# Shaping a nanobody against peptide-methionine (R)-S-oxide reductase

The starting design is a nanobody that sits mainly on loops of its target, peptide-methionine (R)-S-oxide reductase. All structures and outcomes here are computed rather than measured, so real binding may differ.

Target sequence: MSSPPTSSSPPTSSSLTSSAAADAVQTRSDAEWREILTPDQYRVLREHGTERAGTSCLNAEKRPGVFHCAGCDAPLFVTGTKFESGTGWPSFFDPLDDAVETTVDRSHWMTRTEVHCAHCKGHLGHVFDDGPPPTGLRYCMNGLSLRFEPEA

Starting design: EVQLVESGGGLVQPGGSLRLSCAASGFTSFDDFNYWVRQAPGKGLEWVAYIRDRGGRIYYVDSVKGRFTISRDNAKKSLYLQMNSLRAEDTAVYYCARYAVQPGSDNGSGTASLYRGQGTLVTVSS

Predicted complex (target, then binder):
């Protein structure tokens, strides 16, 4: 019985799900983002655009599932916190833990709280204090910034 | 005709239990009826519990955690609240409800509004 050579198991390409993957996403150039995202997604996620109310199919999405960042695929919201707001944008009262970060937005003679993906920093929308219990918050998200994955 | 009917209230001693039921009929969608809320004598409405259907999240106000359990049966268009270890401060009219949000002006200063039934009175008396 001869021993097989030890060279038979080279390092396998594996999905990076740790800090290395986060580092790669955070160092992406604008050109790299333009290759990954559609032009409309790029305008929202990277240029702080807002889609027109009522245009996202995610407004009517009620299946159990997860809403991921369209840029980096990080999980952001679940259907369990989605509600009908009447605004024409997908609305949630609570994000997944540590999924989003906020910044004060003083554009257009207004002060609003901007919401972005904690992983890739892509712009998602704004959060308001007119939401339902338990949080009282309304995360008013651009559907273009999200990708829905239904439960299996 | 749409109807939302709460039942199961009554007089109970502290430490006792009650199970509340809410039955909906005539609605095209039951998905939005996710809450139990209550109103104690002389007080405003307070949310108590929230449930989203299958695979969803369940939330309770801190004062009832570990004592109350919300559940639903979508086939029967019904919402339930099992109340254990009842206390005097749980005395209230209990409603099942949906919240509708009416966003405010540019800074988001709107308020949630509420559709509910007539309620069922729970009295916890020592």
């Amino acid at each position: 019985m001869s021993s097989p050579p030890t060279s038979s198991s080279p390092p396998t390409s594996s999905s990076l799900t740790s800090s290395a993957a986060a580092d790669a996403v955070q160092t992406r150039s604008d050109a790299e983002w333009r290759e990954i995202l559609t032009p409309d997604q790029y305008r929202v996620l990277r240029e702080h655009g807002t889609e027109r109310a009522g245009t996202s199919c995610l407004n009517a999405e009620k299946r159990p599932g997860v809403f991921h960042c369209a840029g980096c695929d990080a999980p952001l919201f679940v259907t369990g916190t989605k509600f009908e707001s009447g605004t024409g944008w997908p609305s949630f009262f609570d994000p997944l833990d540590d999924a989003v970060e906020t910044t004060v937005d003083r554009s257009h003679w207004m002060t609003r709280t901007e919401v972005h993906c904690a992983h890739c920093k892509g712009h998602l929308g704004h959060v308001f204090d007119d939401g339902p219990p338990p949080t009282g918050l309304r995360y008013c998200m651009n559907g273009l910034s999200l990708r829905f994955e239904p439960e299996a | 005709e749409v109807q939302l009917v709460e039942s199961g209230g009554g007089l109970v001693q502290p430490g006792g239990s009650l199970r509340l039921s809410c039955a909906a009929s005539g609605f095209t969608s039951f998905d939005d009826f996710n809450y139990w809320v209550r109103q104690a004598p002389g007080k405003g409405l307070e949310w108590v519990a929230y449930i989203r259907d299958r695979g969803g999240r369940i939330y309770y106000v801190d004062s009832v955690k570990g004592r109350f359990t919300i559940s639903r049966d979508n086939a029967k268009k019904s919402l339930y609240l099992q109340m254990n270890s009842l206390r005097a401060e749980d005395t209230a009219v209990y409603y099942c409800a949906r919240y509708a949000v009416q966003p405010g002006s540019d800074n988001g200063s709107g308020t949630a509004s509420l559709y509910r039934g007539q309620g069922t009175l729970v009295t916890v008396s020592s």

Numbering is sequential along each chain, without an antibody scheme. The binder's Tyr35, Trp47 and Tyr99 gather around a run of target prolines, Pro132 to Pro134. Of the binder's three recognition loops, CDR2 lies against target Gly80 to Lys82 and Phe93, while CDR3 reaches Phe83 and Ser85. Each trial mutates the best design so far, called the incumbent.

## 1. Arginine 54 to serine

Arg54, in CDR2, only grazes target Pro64. In this model, serine appears to improve binding, and the variant becomes the incumbent.

Ser54 rests against target Pro64 and Thr79, hydrogen-bonds to the Lys62 backbone, and makes a backbone-to-backbone hydrogen bond with Gly80. The shorter side chain probably lets the loop approach more closely.

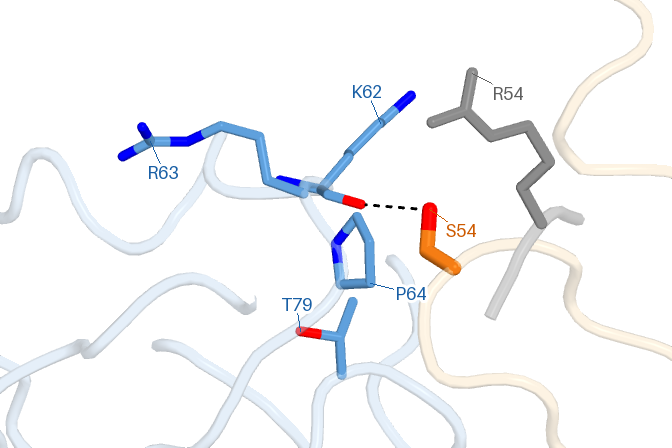
Arginine 54 (gray) to serine (orange), with the old binder laid onto the new pose and target Lys62, Arg63, Pro64 and Thr79 in blue. Here and below, any dashes link polar atoms that lie close in one sampled model; some don't hold up in repeat predictions, and the text doesn't count them.

## 2. Tyrosine 35 to glycine

Tyr35, in CDR1, lies against target Pro133 and hydrogen-bonds to its backbone. What glycine does is sharply reduce predicted binding, so tyrosine stays.

The binder can no longer be placed reliably. Glycine removes both ring and hydroxyl, which likely costs an anchor.

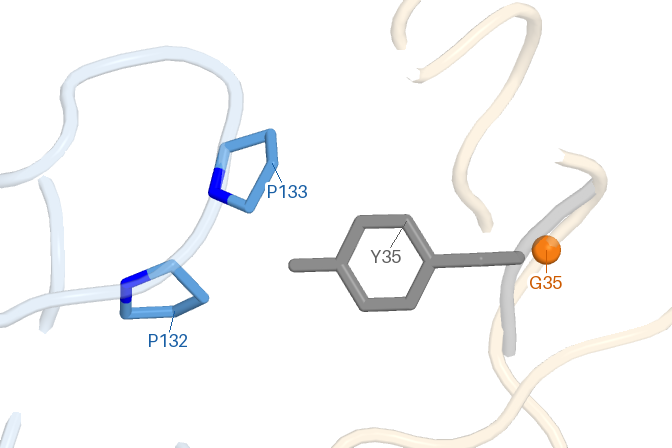
Tyrosine 35 to glycine, overlaid on the earlier pose beside target Pro132 and Pro133.

## 3. Aspartate 31 to glutamine

Asp31, in CDR1, makes marginal contact with target Lys62. Following this mutation, the target is expected to be bound far less well than by the incumbent, which stands.

No dependable pose emerges. Losing a negative charge near lysine may matter, but so faint a contact does not explain so large a drop.

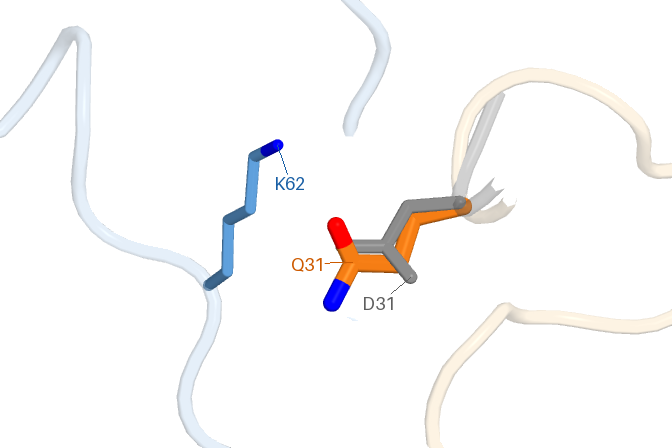
Aspartate 31 to glutamine, overlaid on the earlier pose near target Lys62.

## 4. Tyrosine 35 to phenylalanine

This mutation keeps the ring that meets target Pro133 and removes the hydroxyl. The computed effect on binding is strongly detrimental, and the variant is dropped.

Its placement is uncertain. A ring alone seems insufficient, which points to the hydrogen bond with the target backbone.

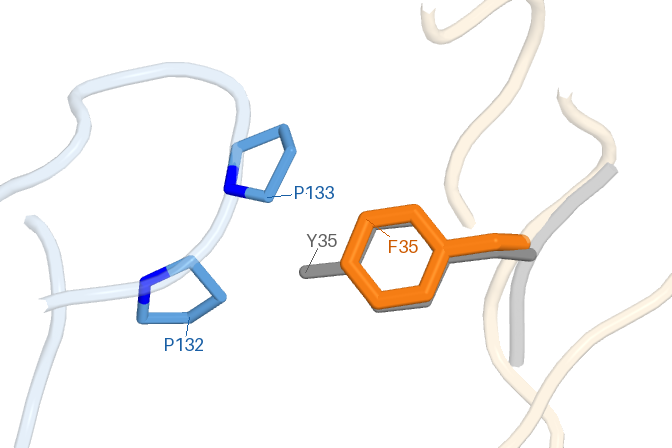
Tyrosine 35 to phenylalanine, overlaid on the earlier pose beside target Pro132 and Pro133.

## 5. Tyrosine 35 to methionine

A flexible, nonpolar chain replaces the ring at target Pro133. Once methionine is introduced, the nanobody is predicted to become a weaker binder, so Tyr35 remains.

The binder sits differently, with Met35 just brushing target Pro134. Like glycine and phenylalanine, methionine cannot supply the hydroxyl's hydrogen bond, though why it costs less is unclear.

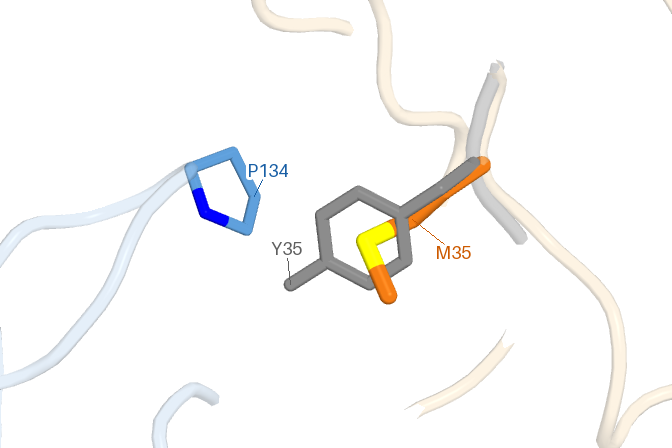
Tyrosine 35 to methionine near target Pro134, with the old binder laid onto the new pose.

## 6. Arginine 52 to serine

Arg52, in CDR2, contacts target Gly80 and hydrogen-bonds to the Lys82 backbone. In this model, serine appears to leave the nanobody better at binding, and it joins Ser54 in the incumbent.

Ser52 keeps only the Gly80 contact, and binder Ser54 loses its hydrogen bond to target Lys62. The contacts do not explain the gain, but a small residue may relieve crowding.

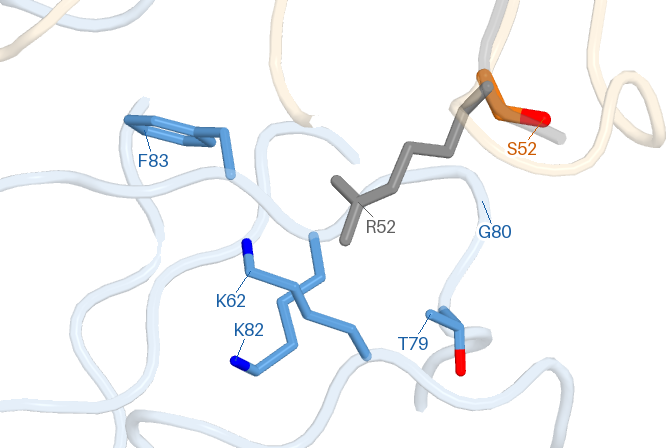
Arginine 52 to serine among target Lys62, Thr79, Gly80, Lys82 and Phe83.

## 7. Tyrosine 99 to leucine

Tyr99, in CDR3, leans on target Pro132 and Pro133. Leucine basically leaves predicted binding as it was, and the incumbent is unchanged.

Leu99 finds no lasting contact, suggesting that the ring's packing on these prolines contributes little in this pose.

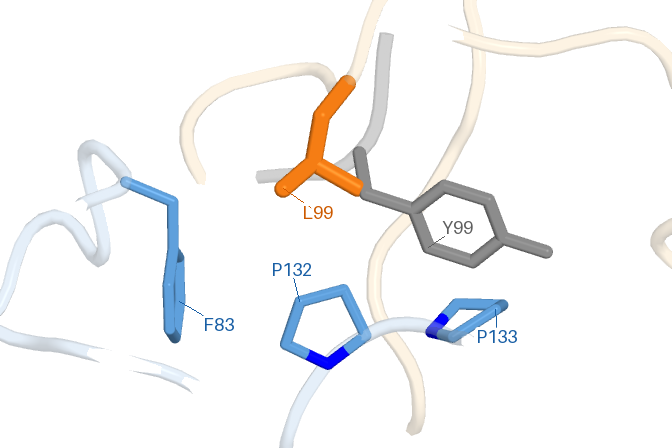
Tyrosine 99 to leucine beside target Phe83, Pro132 and Pro133.

## 8. Glycine 108 to alanine

The backbone of Gly108, in CDR3, hydrogen-bonds to target Arg138. With alanine, the target is expected to be bound about as well as by the incumbent, which keeps its glycine.

Ala108 has no consistent partner on the target, so that hydrogen bond appears dispensable.

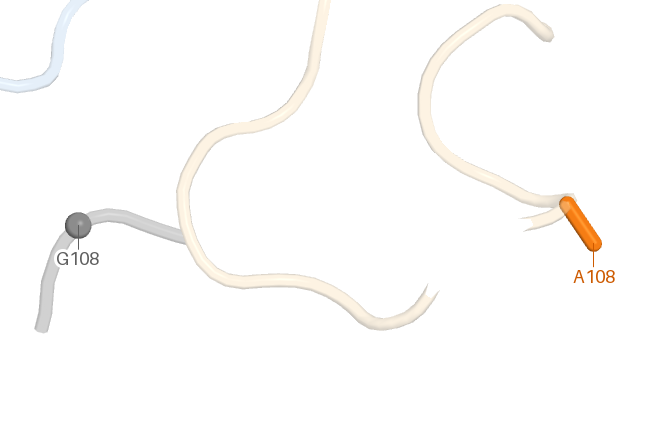
Glycine 108 to alanine, with the old binder laid onto the new pose and no target residue close enough to draw.

## 9. Tyrosine 59 to lysine

Tyr59, in CDR2, spans target Phe93 and Pro134. The modelled effect of lysine on binding is highly unfavorable, and tyrosine is retained.

Lys59 reaches Pro134 but not Phe93. Binder Asp31 gains a salt bridge to target Lys62, and binder Arg57 meets target Thr81. These apparently cannot offset exchanging a broad ring for a charged chain on a nonpolar patch.

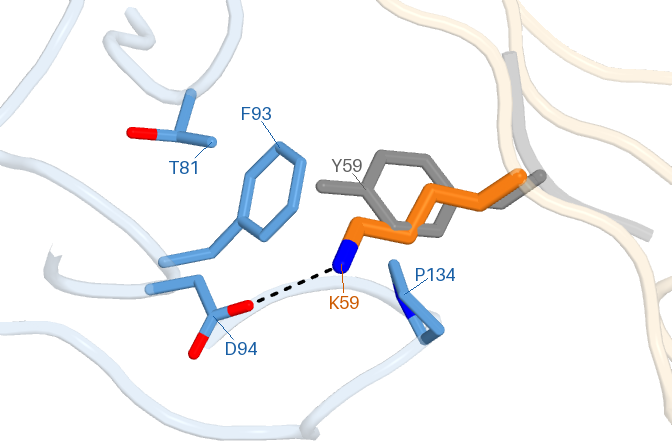
Tyrosine 59 to lysine among target Thr81, Phe93, Asp94 and Pro134.

## 10. Threonine 111 to valine

Thr111, in CDR3, scarcely reaches target Asp130. With valine in place, predicted binding becomes neither tighter nor weaker, and the incumbent stands.

Val111 makes no persistent contact, although binder Tyr99 picks up target Phe83. The swap of hydroxyl for methyl is probably too peripheral to matter.

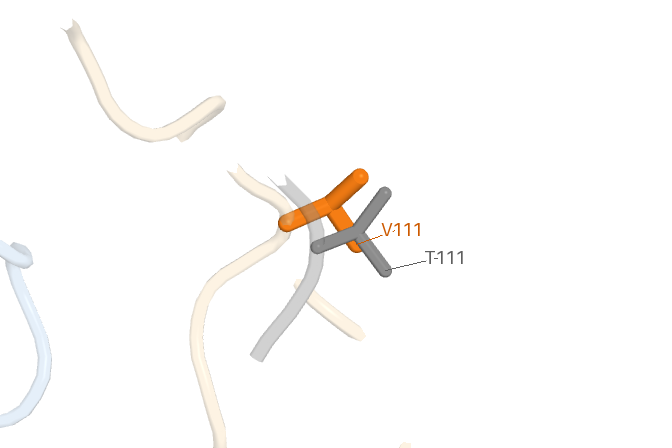
Threonine 111 to valine, with no target residue close enough to draw.

## 11. Alanine 112 to glycine

Ala112, in CDR3, also skims target Asp130. In this model, glycine appears to strengthen binding, and it is carried forward with both serines.

Gly112 has no stable target contact, but the pose shifts. Binder Tyr99 trades target Pro133 for Phe83, and binder Val101 gains target Gly86. Glycine's backbone freedom may let CDR3 settle more favorably.

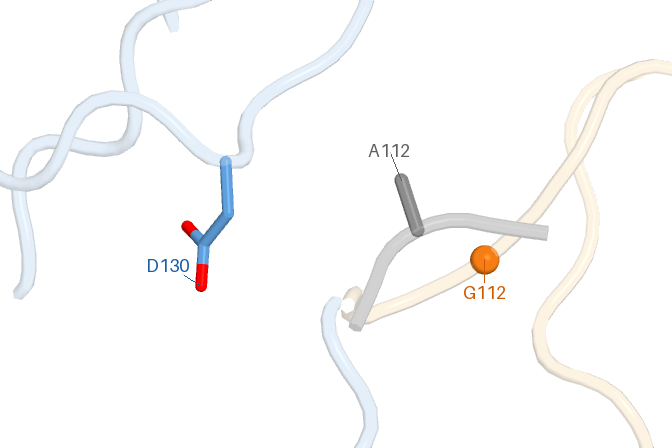
Alanine 112 to glycine near target Asp130.

## 12. Tyrosine 99 to phenylalanine

Binder Tyr99 now rests on target Phe83 and Pro132. What removing its hydroxyl does is reduce predicted binding, so tyrosine stays.

Phe99 keeps both contacts and adds target Gly131, while binder Val101 loses target Gly86. The hydroxyl may help position the resettled loop. Leucine was tolerated before the shift, so this preference may depend on the pose.

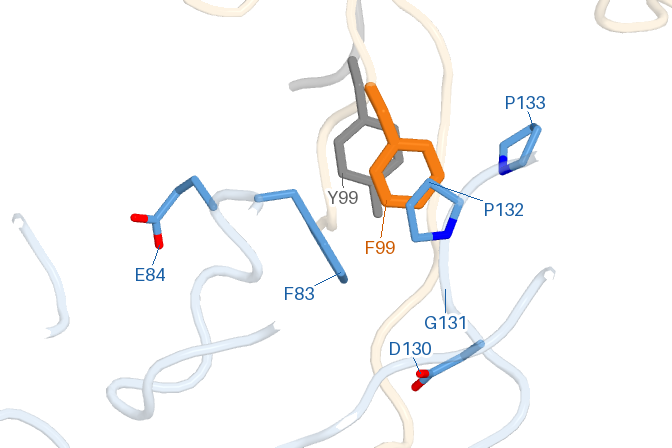
Tyrosine 99 to phenylalanine among target Phe83, Glu84 and Asp130 to Pro133.

## 13. Serine 52 to threonine

Binder Ser52 sits against target Gly80, and threonine adds a methyl group. Following the mutation, binding is expected to be much poorer than with the incumbent, which is kept.

No trustworthy pose results. A branch so near the binder's backbone plausibly crowds a close approach to the target loop.

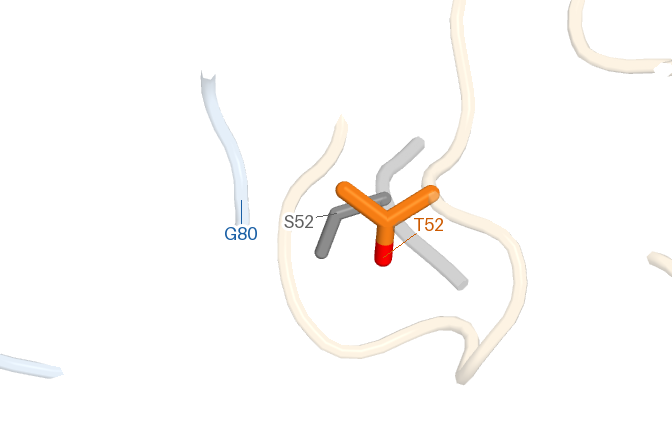
Serine 52 to threonine beside target Gly80.

## 14. Tyrosine 50 to isoleucine

Tyr50, in CDR2, hydrogen-bonds to the backbone of target Gly80 and lies against Phe93. The computed effect of isoleucine on binding is severely detrimental, and it is not adopted.

The pose shifts, putting Ile50 against target Pro133 and Pro134. Binder Phe33 gains target Phe83 and Phe93, but binder Asp32 loses a salt bridge to target Lys62, and binder Tyr35 loses its hydrogen bond. Tyr50 seems to align the wider interface.

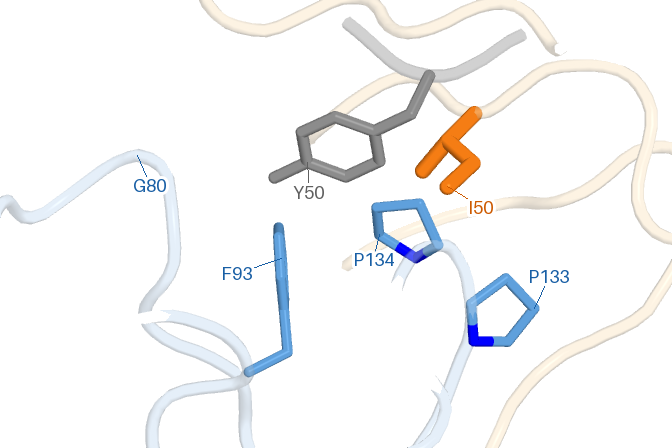
Tyrosine 50 to isoleucine among target Gly80, Phe93, Pro133 and Pro134.

## 15. Tyrosine 50 to threonine

Threonine offers a hydroxyl on a much shorter side chain than the tyrosine linking target Gly80 and Phe93. Once it is introduced, the nanobody is predicted to bind far more weakly, so Tyr50 remains.

Thr50 meets target Pro134 in a shifted pose. The binder's Asp32 salt bridge and Tyr35 hydrogen bond again disappear, as does the hydrogen bond from its Tyr59 to target Asp94. A hydroxyl apparently needs the ring's reach and bulk here.

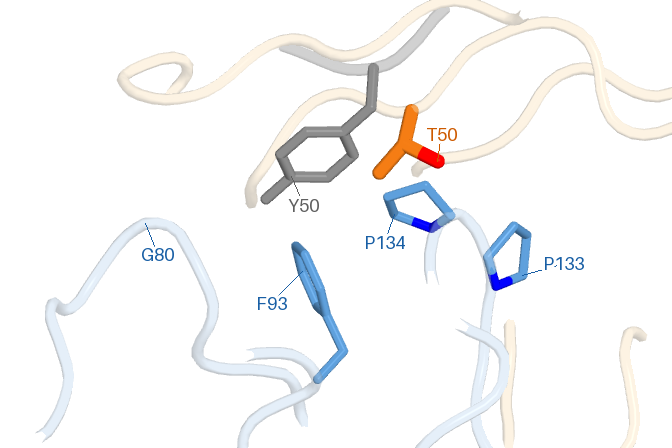
Tyrosine 50 to threonine among target Gly80, Phe93, Pro133 and Pro134.

## 16. Serine 52 to glutamine

A longer polar chain replaces the serine beside target Gly80. In this model, glutamine appears to leave the nanobody much worse at binding, and serine stays.

Gln52 hydrogen-bonds to the backbones of target Thr79 and Lys82, but the binder moves and loses its Tyr50 hydrogen bond and Asp32 salt bridge. Accommodating the larger residue probably costs more than the new bonds return.

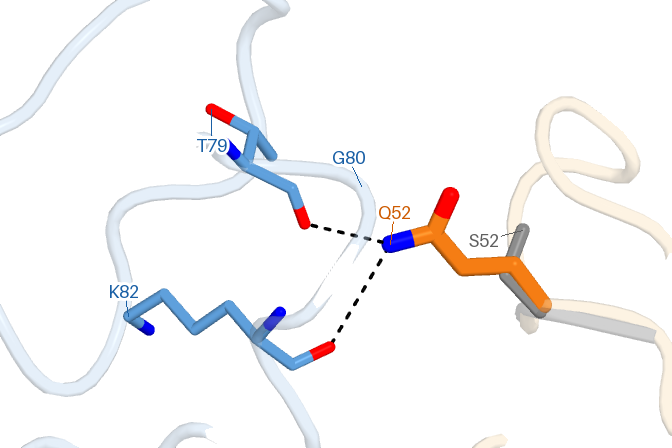
Serine 52 to glutamine near target Thr79, Gly80 and Lys82, with the old binder laid onto the new pose.

## What this target wants from a binder

The best design combines arginine 54 to serine, arginine 52 to serine and alanine 112 to glycine. It is predicted to bind far better than the start, with a confidently modelled interface.

Final design: EVQLVESGGGLVQPGGSLRLSCAASGFTSFDDFNYWVRQAPGKGLEWVAYISDSGGRIYYVDSVKGRFTISRDNAKKSLYLQMNSLRAEDTAVYYCARYAVQPGSDNGSGTGSLYRGQGTLVTVSS

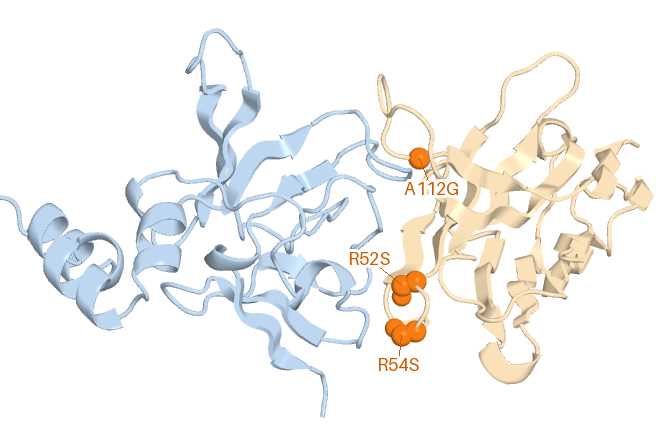
The final complex, with the target pale blue, the binder pale orange and side chains that differ from the start as orange spheres.

The predictions favor tyrosines at binder positions 35, 50 and 59. Their rings cover target Pro133, Pro134 and Phe93, and they hydrogen-bond to the Pro133 backbone, the Gly80 backbone and Asp94, respectively. Binder Tyr99, against target Phe83 and Pro132, is preferred over phenylalanine in the final pose.

Other binder residues complete the interface, though no trial tests them. Asp32 pairs with target Lys62, framework Trp47 covers target Pro133 and Pro134, Arg57 meets target Val78 and Gly80, and Val101 lies along target Glu84 to Gly86.

Elsewhere on the binder, the predictions favor small residues: serine at 52 and 54, and glycine at 112. They disfavor branching or extra length at 52, glutamine at 31, and every tested replacement of Tyr35, Tyr50 or Tyr59, even when new contacts form in exchange.